An isoleucine in a surface loop sits amid the site where this antibody Fv meets its target, the molybdopterin synthase sulfur carrier subunit from Alphaproteobacteria. Every structure and binding effect described here is predicted by computer, not measured.

Target: MKVFVRVLGFSNIDTIGLGPTGESYIQIPIGTSLSEFIAQLPIPNSSPAILVNGSTIPPEKRASRLLLDKDEITIFPALKGGNLFFKLPKICSID

Starting antibody: VH: QVQLVQSGAEVVKPGASVKVSCKASGYTFTSNDMHWVRQAPGQGLEWIGSIEDEYGRTNYAQKFQGRATLTVDTSISTAYMELSRLRSDDTAVYYCTRLVRIGGGLTYVWGKGTTVTVSS VL: DIVMTQTPLSLSVTPGQPASISCKSSQSLLTPLGLKGLSWYLQKPGQSPQSLIYKVSNRASGVPDRFSGSGSGTDFTLKISRVEAEDVGVYYCGQDFYLPPTFGSGTKVEIK

That isoleucine is I30. Antibody residues are marked heavy or light and numbered sequentially along each chain; unmarked residues are the target's. Each step mutates the template, the best design so far, and its mutations carry forward only if they improve on it.

## Step 1: Four light-chain positions

What does light K36P/F97L/Y98D/L99Y do? Light K36 grazes P29, light F97 covers Q27 to P29, light Y98 rests on Q27, and light L99 meets M1 and D69.

Result: The variant is a poorer predicted binder. Light Y99 adds I30, but light L97 loses a backbone hydrogen bond to Q27 and light D98 hardly reaches it. No single mutation can be blamed.

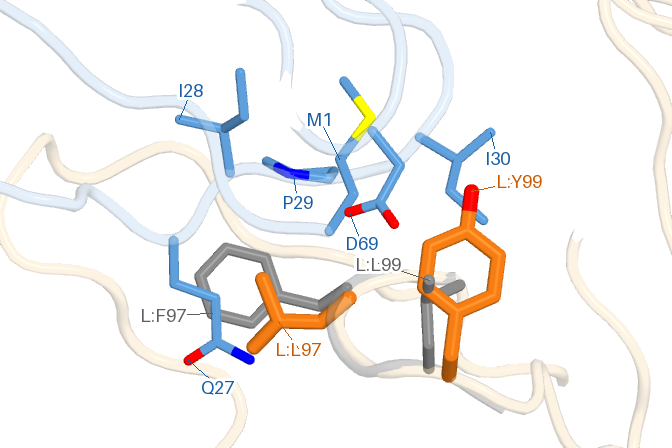
Light F97L/L99Y beside M1, Q27 to I30 and D69, with old side chains gray, new ones orange and target residues blue. These views use one predicted model apiece and draw its polar contacts as dashes; the text goes by what most predictions agree on, which may be fewer bonds.

## Step 2: Smaller side chains

How does light D96G/F97L fare? Light D96 packs against I30 and light F97 against Q27 to P29, while their backbones hydrogen-bond to I30 and M1, respectively.

Result: The pair is expected to enhance affinity, giving a new template. The backbone bonds survive and leucine covers the same residues. Smaller side chains may fit more easily, but no new contact explains the gain.

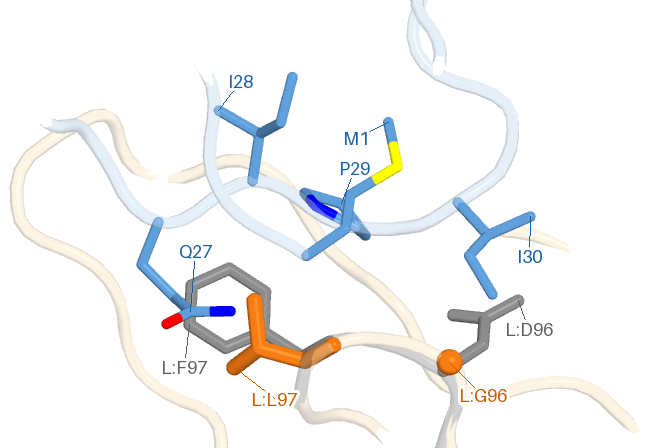
Light D96G/F97L with M1 and Q27 to I30.

## Step 3: Both chains together

What about heavy S31N/R101S with light G96L/Y98L? Heavy S31 touches R65, heavy R101 and light G96 bond to the backbones of A63 and I30, and light Y98 meets Q27.

Result: Predicted binding is about the same. The A63 bond disappears, perhaps offset by new heavy-chain packing on I30 and G31.

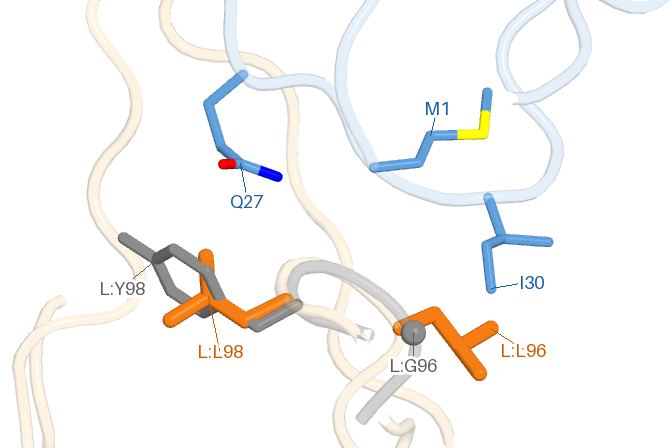
Light G96L/Y98L near M1, Q27 and I30.

## Step 4: Two salt bridges

What follows from heavy N32F/R57Y with light K55Q/L97Y? Heavy R57 pairs with D71 and light K55 with E36. Heavy N32 brushes L68, and light L97 lies along Q27 to P29.

Result: This is computed to be strongly unfavorable, with no reliable model of the complex. Removing two positive partners of target acids is a plausible cause, though the added rings may also crowd the interface.

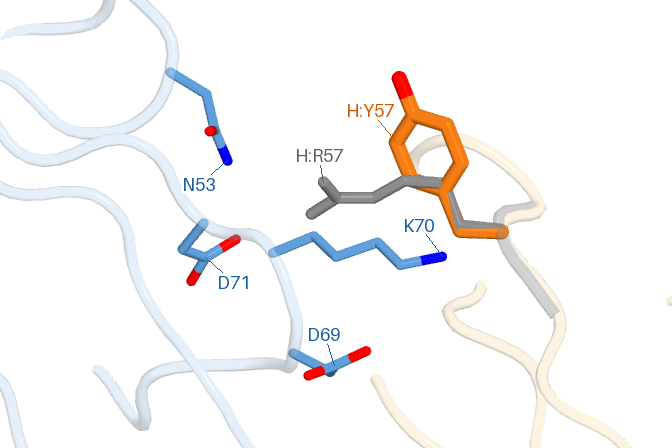
Heavy R57Y laid onto the template's pose, near N53 and D69 to D71.

## Step 5: Branched side chains

Does heavy S31T with light G96V matter? The serine contacts R65, and the glycine bonds to I30's backbone.

Result: Expected affinity holds level. Threonine keeps the R65 contact, and valine adds packing on I30 to no evident benefit.

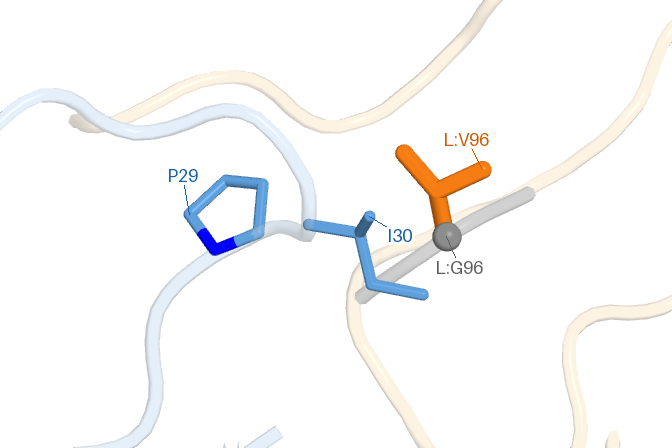
Light G96V beside P29 and I30.

## Step 6: A ring and a charge

How do heavy D33W and light L35K affect binding? The aspartate sits against L68, the leucine among I28, P29, E36 and Q40.

Result: The design is a far poorer predicted binder, and its placement is uncertain. Tryptophan may be too large, or lysine's charge may suit a partly nonpolar patch badly, even with E36 nearby.

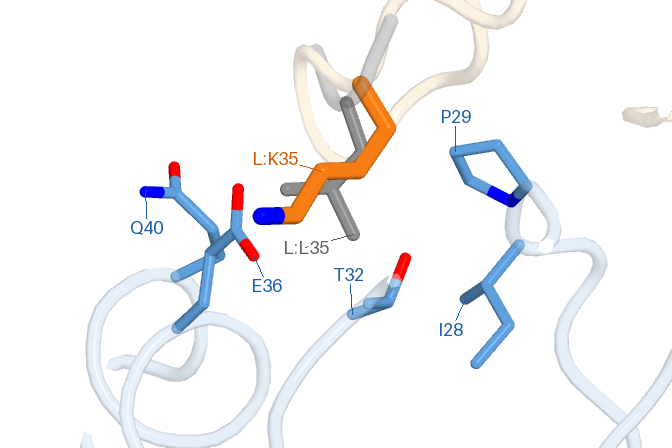
Light L35K laid onto the template's pose, near I28, P29, E36 and Q40.

## Step 7: The third loops

What happens with heavy L99E and light G96I? The leucine leans on L66, while the glycine holds I30's backbone.

Result: The variant is predicted to bind much more weakly. Heavy E99 meets G31 and light I96 packs against I30, but hydrogen bonds to K70 and A63 vanish. Since light 96 has accommodated leucine and valine, burying glutamate is the likelier culprit.

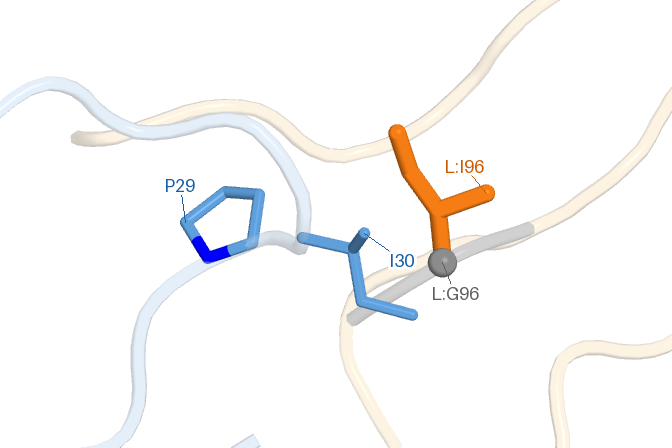
Light G96I next to P29 and I30.

## Step 8: Around Q27

Where does light T31S/Y98D lead? The threonine skims Q27, and the tyrosine lies against it.

Result: The change is computed to be favorable and joins the template. Light D98 hydrogen-bonds to Q27, light P32 packs there, and light K55 bonds to G31's backbone, although light L97 loses its Q27 bond. Y98D also featured in step 1, so its effect may depend on its neighbors.

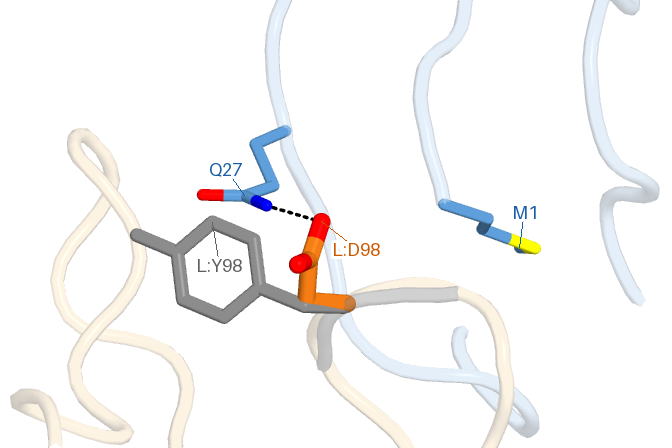
Light Y98D with M1 and Q27.

## Step 9: The helix patch

What comes of heavy N59Y with light L33V/L97F/D98S? Heavy N59 grazes D69, light L33 nestles among I26, F37, Q40 and L41, and light L97 and D98 both engage Q27.

Result: The set is expected to reduce affinity sharply. Heavy Y59 gains a bond to D69, but light V33 falls short of L41 and light S98 forms no Q27 bond. These losses, along with lost heavy L106 packing, probably outweigh the gains.

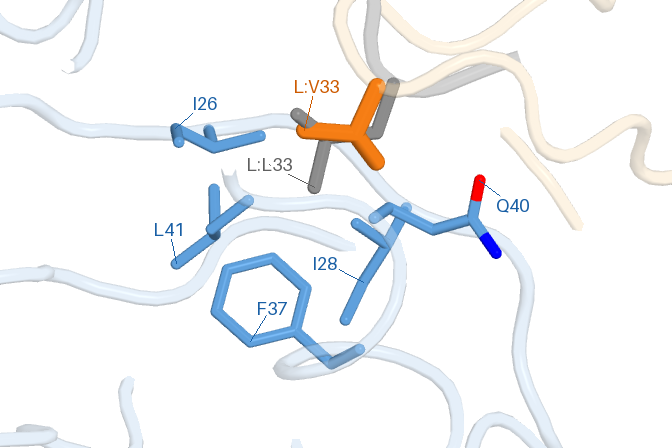
Light L33V among I26, F37, Q40 and L41.

## Step 10: Aromatics near I30

What do heavy Y108W and light L99Y change? The tyrosine scarcely reaches I30, and the leucine contacts M1 and D69.

Result: Computed binding hardly moves. Both new rings press on I30, so extra contact there is apparently not enough.

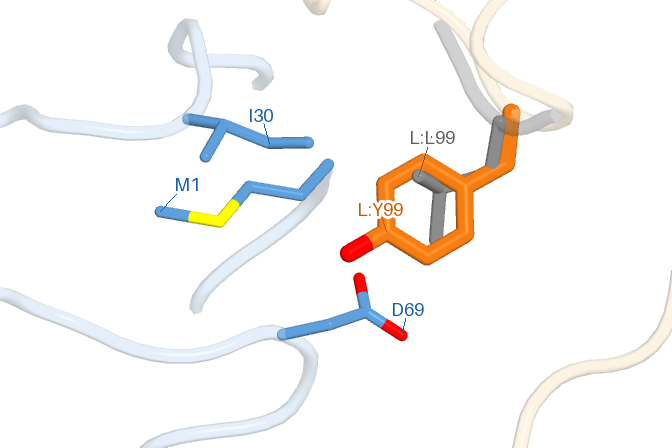
Light L99Y beside M1, I30 and D69.

## Step 11: The first light loop

How does heavy L106S with light S31Y/L33F/K36N fare? Heavy L106 covers G31 and L66, light L33 occupies the F37 patch, and light S31 and K36 brush P29.

Result: Much weaker binding is predicted. Light Y31 gains packing on Q27 and I28, but heavy S106 loses steady contact and light F33 misses F37. One or both leucines probably supply a fit their replacements lack.

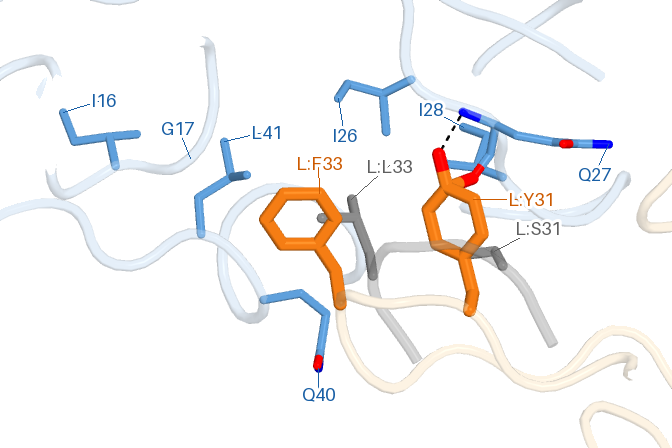
Light S31Y/L33F near I26 to I28, Q40 and L41.

## Step 12: A proline and a reversion

What about heavy R101P with light G96D? The arginine bonds to A63's backbone, the glycine to I30's.

Result: The pair is computed to be neutral. Proline gives up the A63 bond and aspartate restores I30 packing. As in step 3, the arginine seems dispensable.

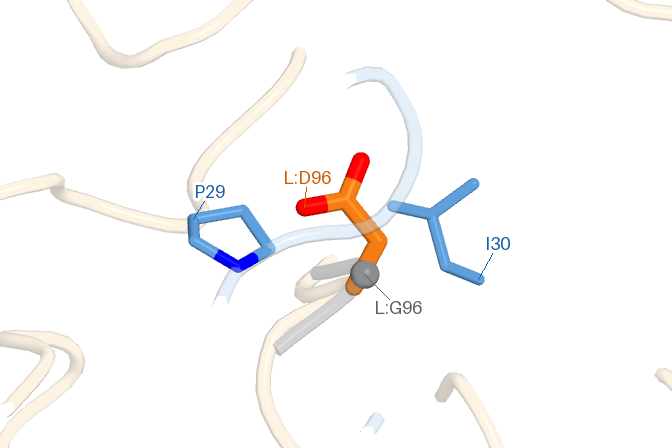
Light G96D alongside P29 and I30.

## Step 13: A shorter acid

Does heavy E52D with light L99Y shift anything? The glutamate touches L68 but lies near the like-charged D71, and the leucine meets M1 and D69.

Result: Predicted affinity is essentially unchanged. Aspartate withdraws from D71 but largely from L68 too, possibly an even trade. Light Y99 again reaches I30.

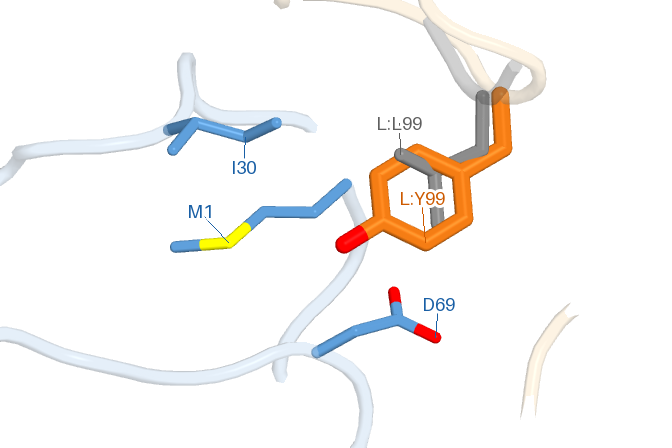
Light L99Y with M1, I30 and D69.

## Step 14: Near G31

What is the effect of heavy L106K with light P101G? The leucine rests on G31 and L66, and the proline skims I30.

Result: These mutations are expected to reduce affinity. Lysine bonds to G31 and pairs with E36, but the L66 contact goes and light K55 loses its G31 bond. The lysines may compete, or glycine may loosen its loop.

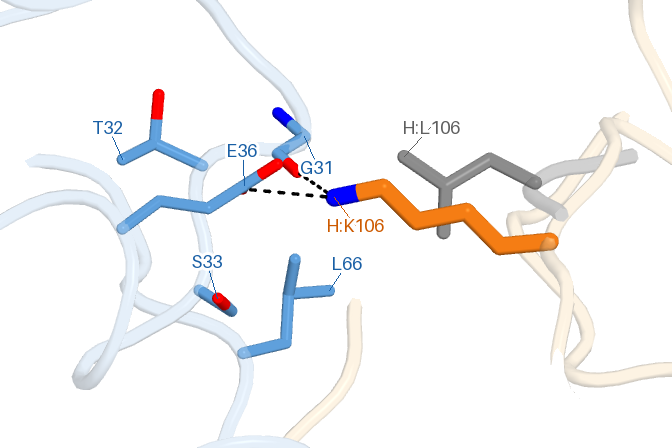
Heavy L106K near G31, E36 and L66.

## Step 15: Three acids and a tryptophan

How does heavy E52D/Y108W with light G96D/D98E perform? Heavy E52 sits by L68 and D71, heavy Y108 grazes I30, light G96 bonds to I30, and light D98 bonds to Q27.

Result: This design is predicted to bind more tightly and becomes the template. Heavy W108, heavy L99 and light D96 all pack against I30, and heavy D52 clears D71, though light E98 loses the Q27 bond. Three of these mutations appeared in neutral steps, so the gain may come from their combination or from light D98E.

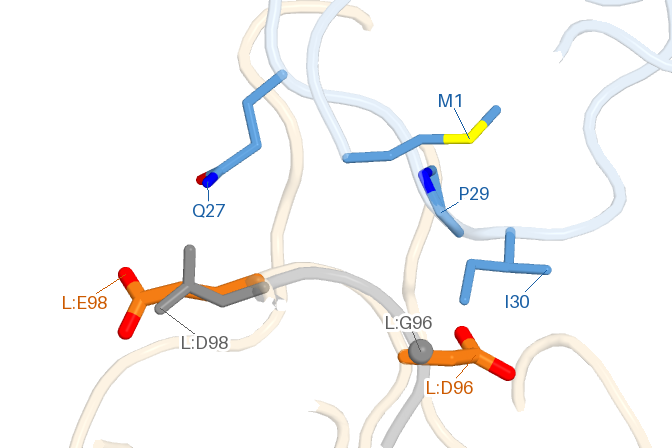
Light G96D/D98E with M1, Q27, P29 and I30.

## Step 16: Revisiting the heavy chain

What does heavy D52E/R101L/W108Y with light S31N do? Heavy D52 brushes L68, heavy W108 presses on I30, and heavy R101 and light S31 bond to the backbones of A63 and Q27.

Result: It makes a poorer predicted binder. Light N31 keeps its bond and heavy L101 trades A63 for S64. Heavy E52 nears D71 again and heavy Y108 barely reaches I30, which plausibly explains the decline.

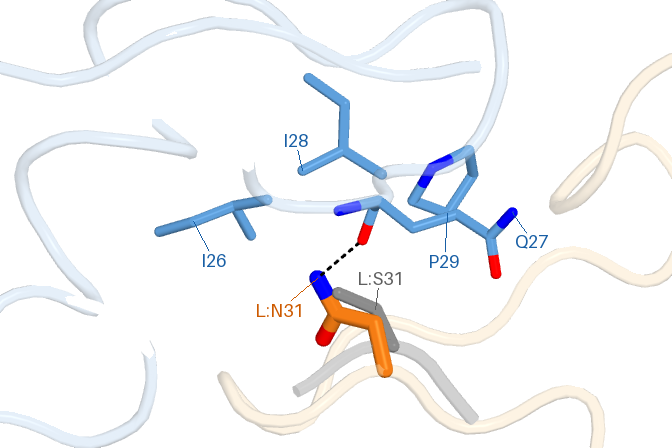
Light S31N beside I26 to P29.

## What the target asks for

The best design comes from step 15 and is a far better predicted binder than the start. It carries heavy E52D/Y108W and light T31S/F97L/Y98E, with light 96 back at aspartate.

Final antibody: VH: QVQLVQSGAEVVKPGASVKVSCKASGYTFTSNDMHWVRQAPGQGLEWIGSIDDEYGRTNYAQKFQGRATLTVDTSISTAYMELSRLRSDDTAVYYCTRLVRIGGGLTWVWGKGTTVTVSS VL: DIVMTQTPLSLSVTPGQPASISCKSSQSLLSPLGLKGLSWYLQKPGQSPQSLIYKVSNRASGVPDRFSGSGSGTDFTLKISRVEAEDVGVYYCGQDLELPPTFGSGTKVEIK

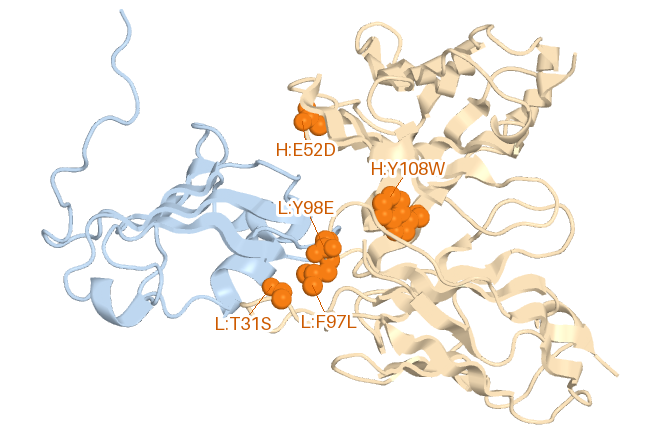
The final complex, with the target pale blue, the antibody pale orange and side chains that differ from the start as orange spheres.

The predictions favor backbone pairing from light 96 and 97 to I30 and M1, with several side chains tolerated at light 96. In the best combination, heavy W108 and L99 surround I30, and a short acid at heavy 52 stays clear of D71. Leucines suit light 33, 35 and 97 and heavy 106, while positive residues at heavy 57 and light 55 answer D71 and E36.

Because mutations always come in groups here, individual roles remain inferences. Still, the predictions disfavor designs that remove those salt bridges, put charges in place of the packing leucines, or resize light 33. An added contact alone is no promise of tighter predicted binding.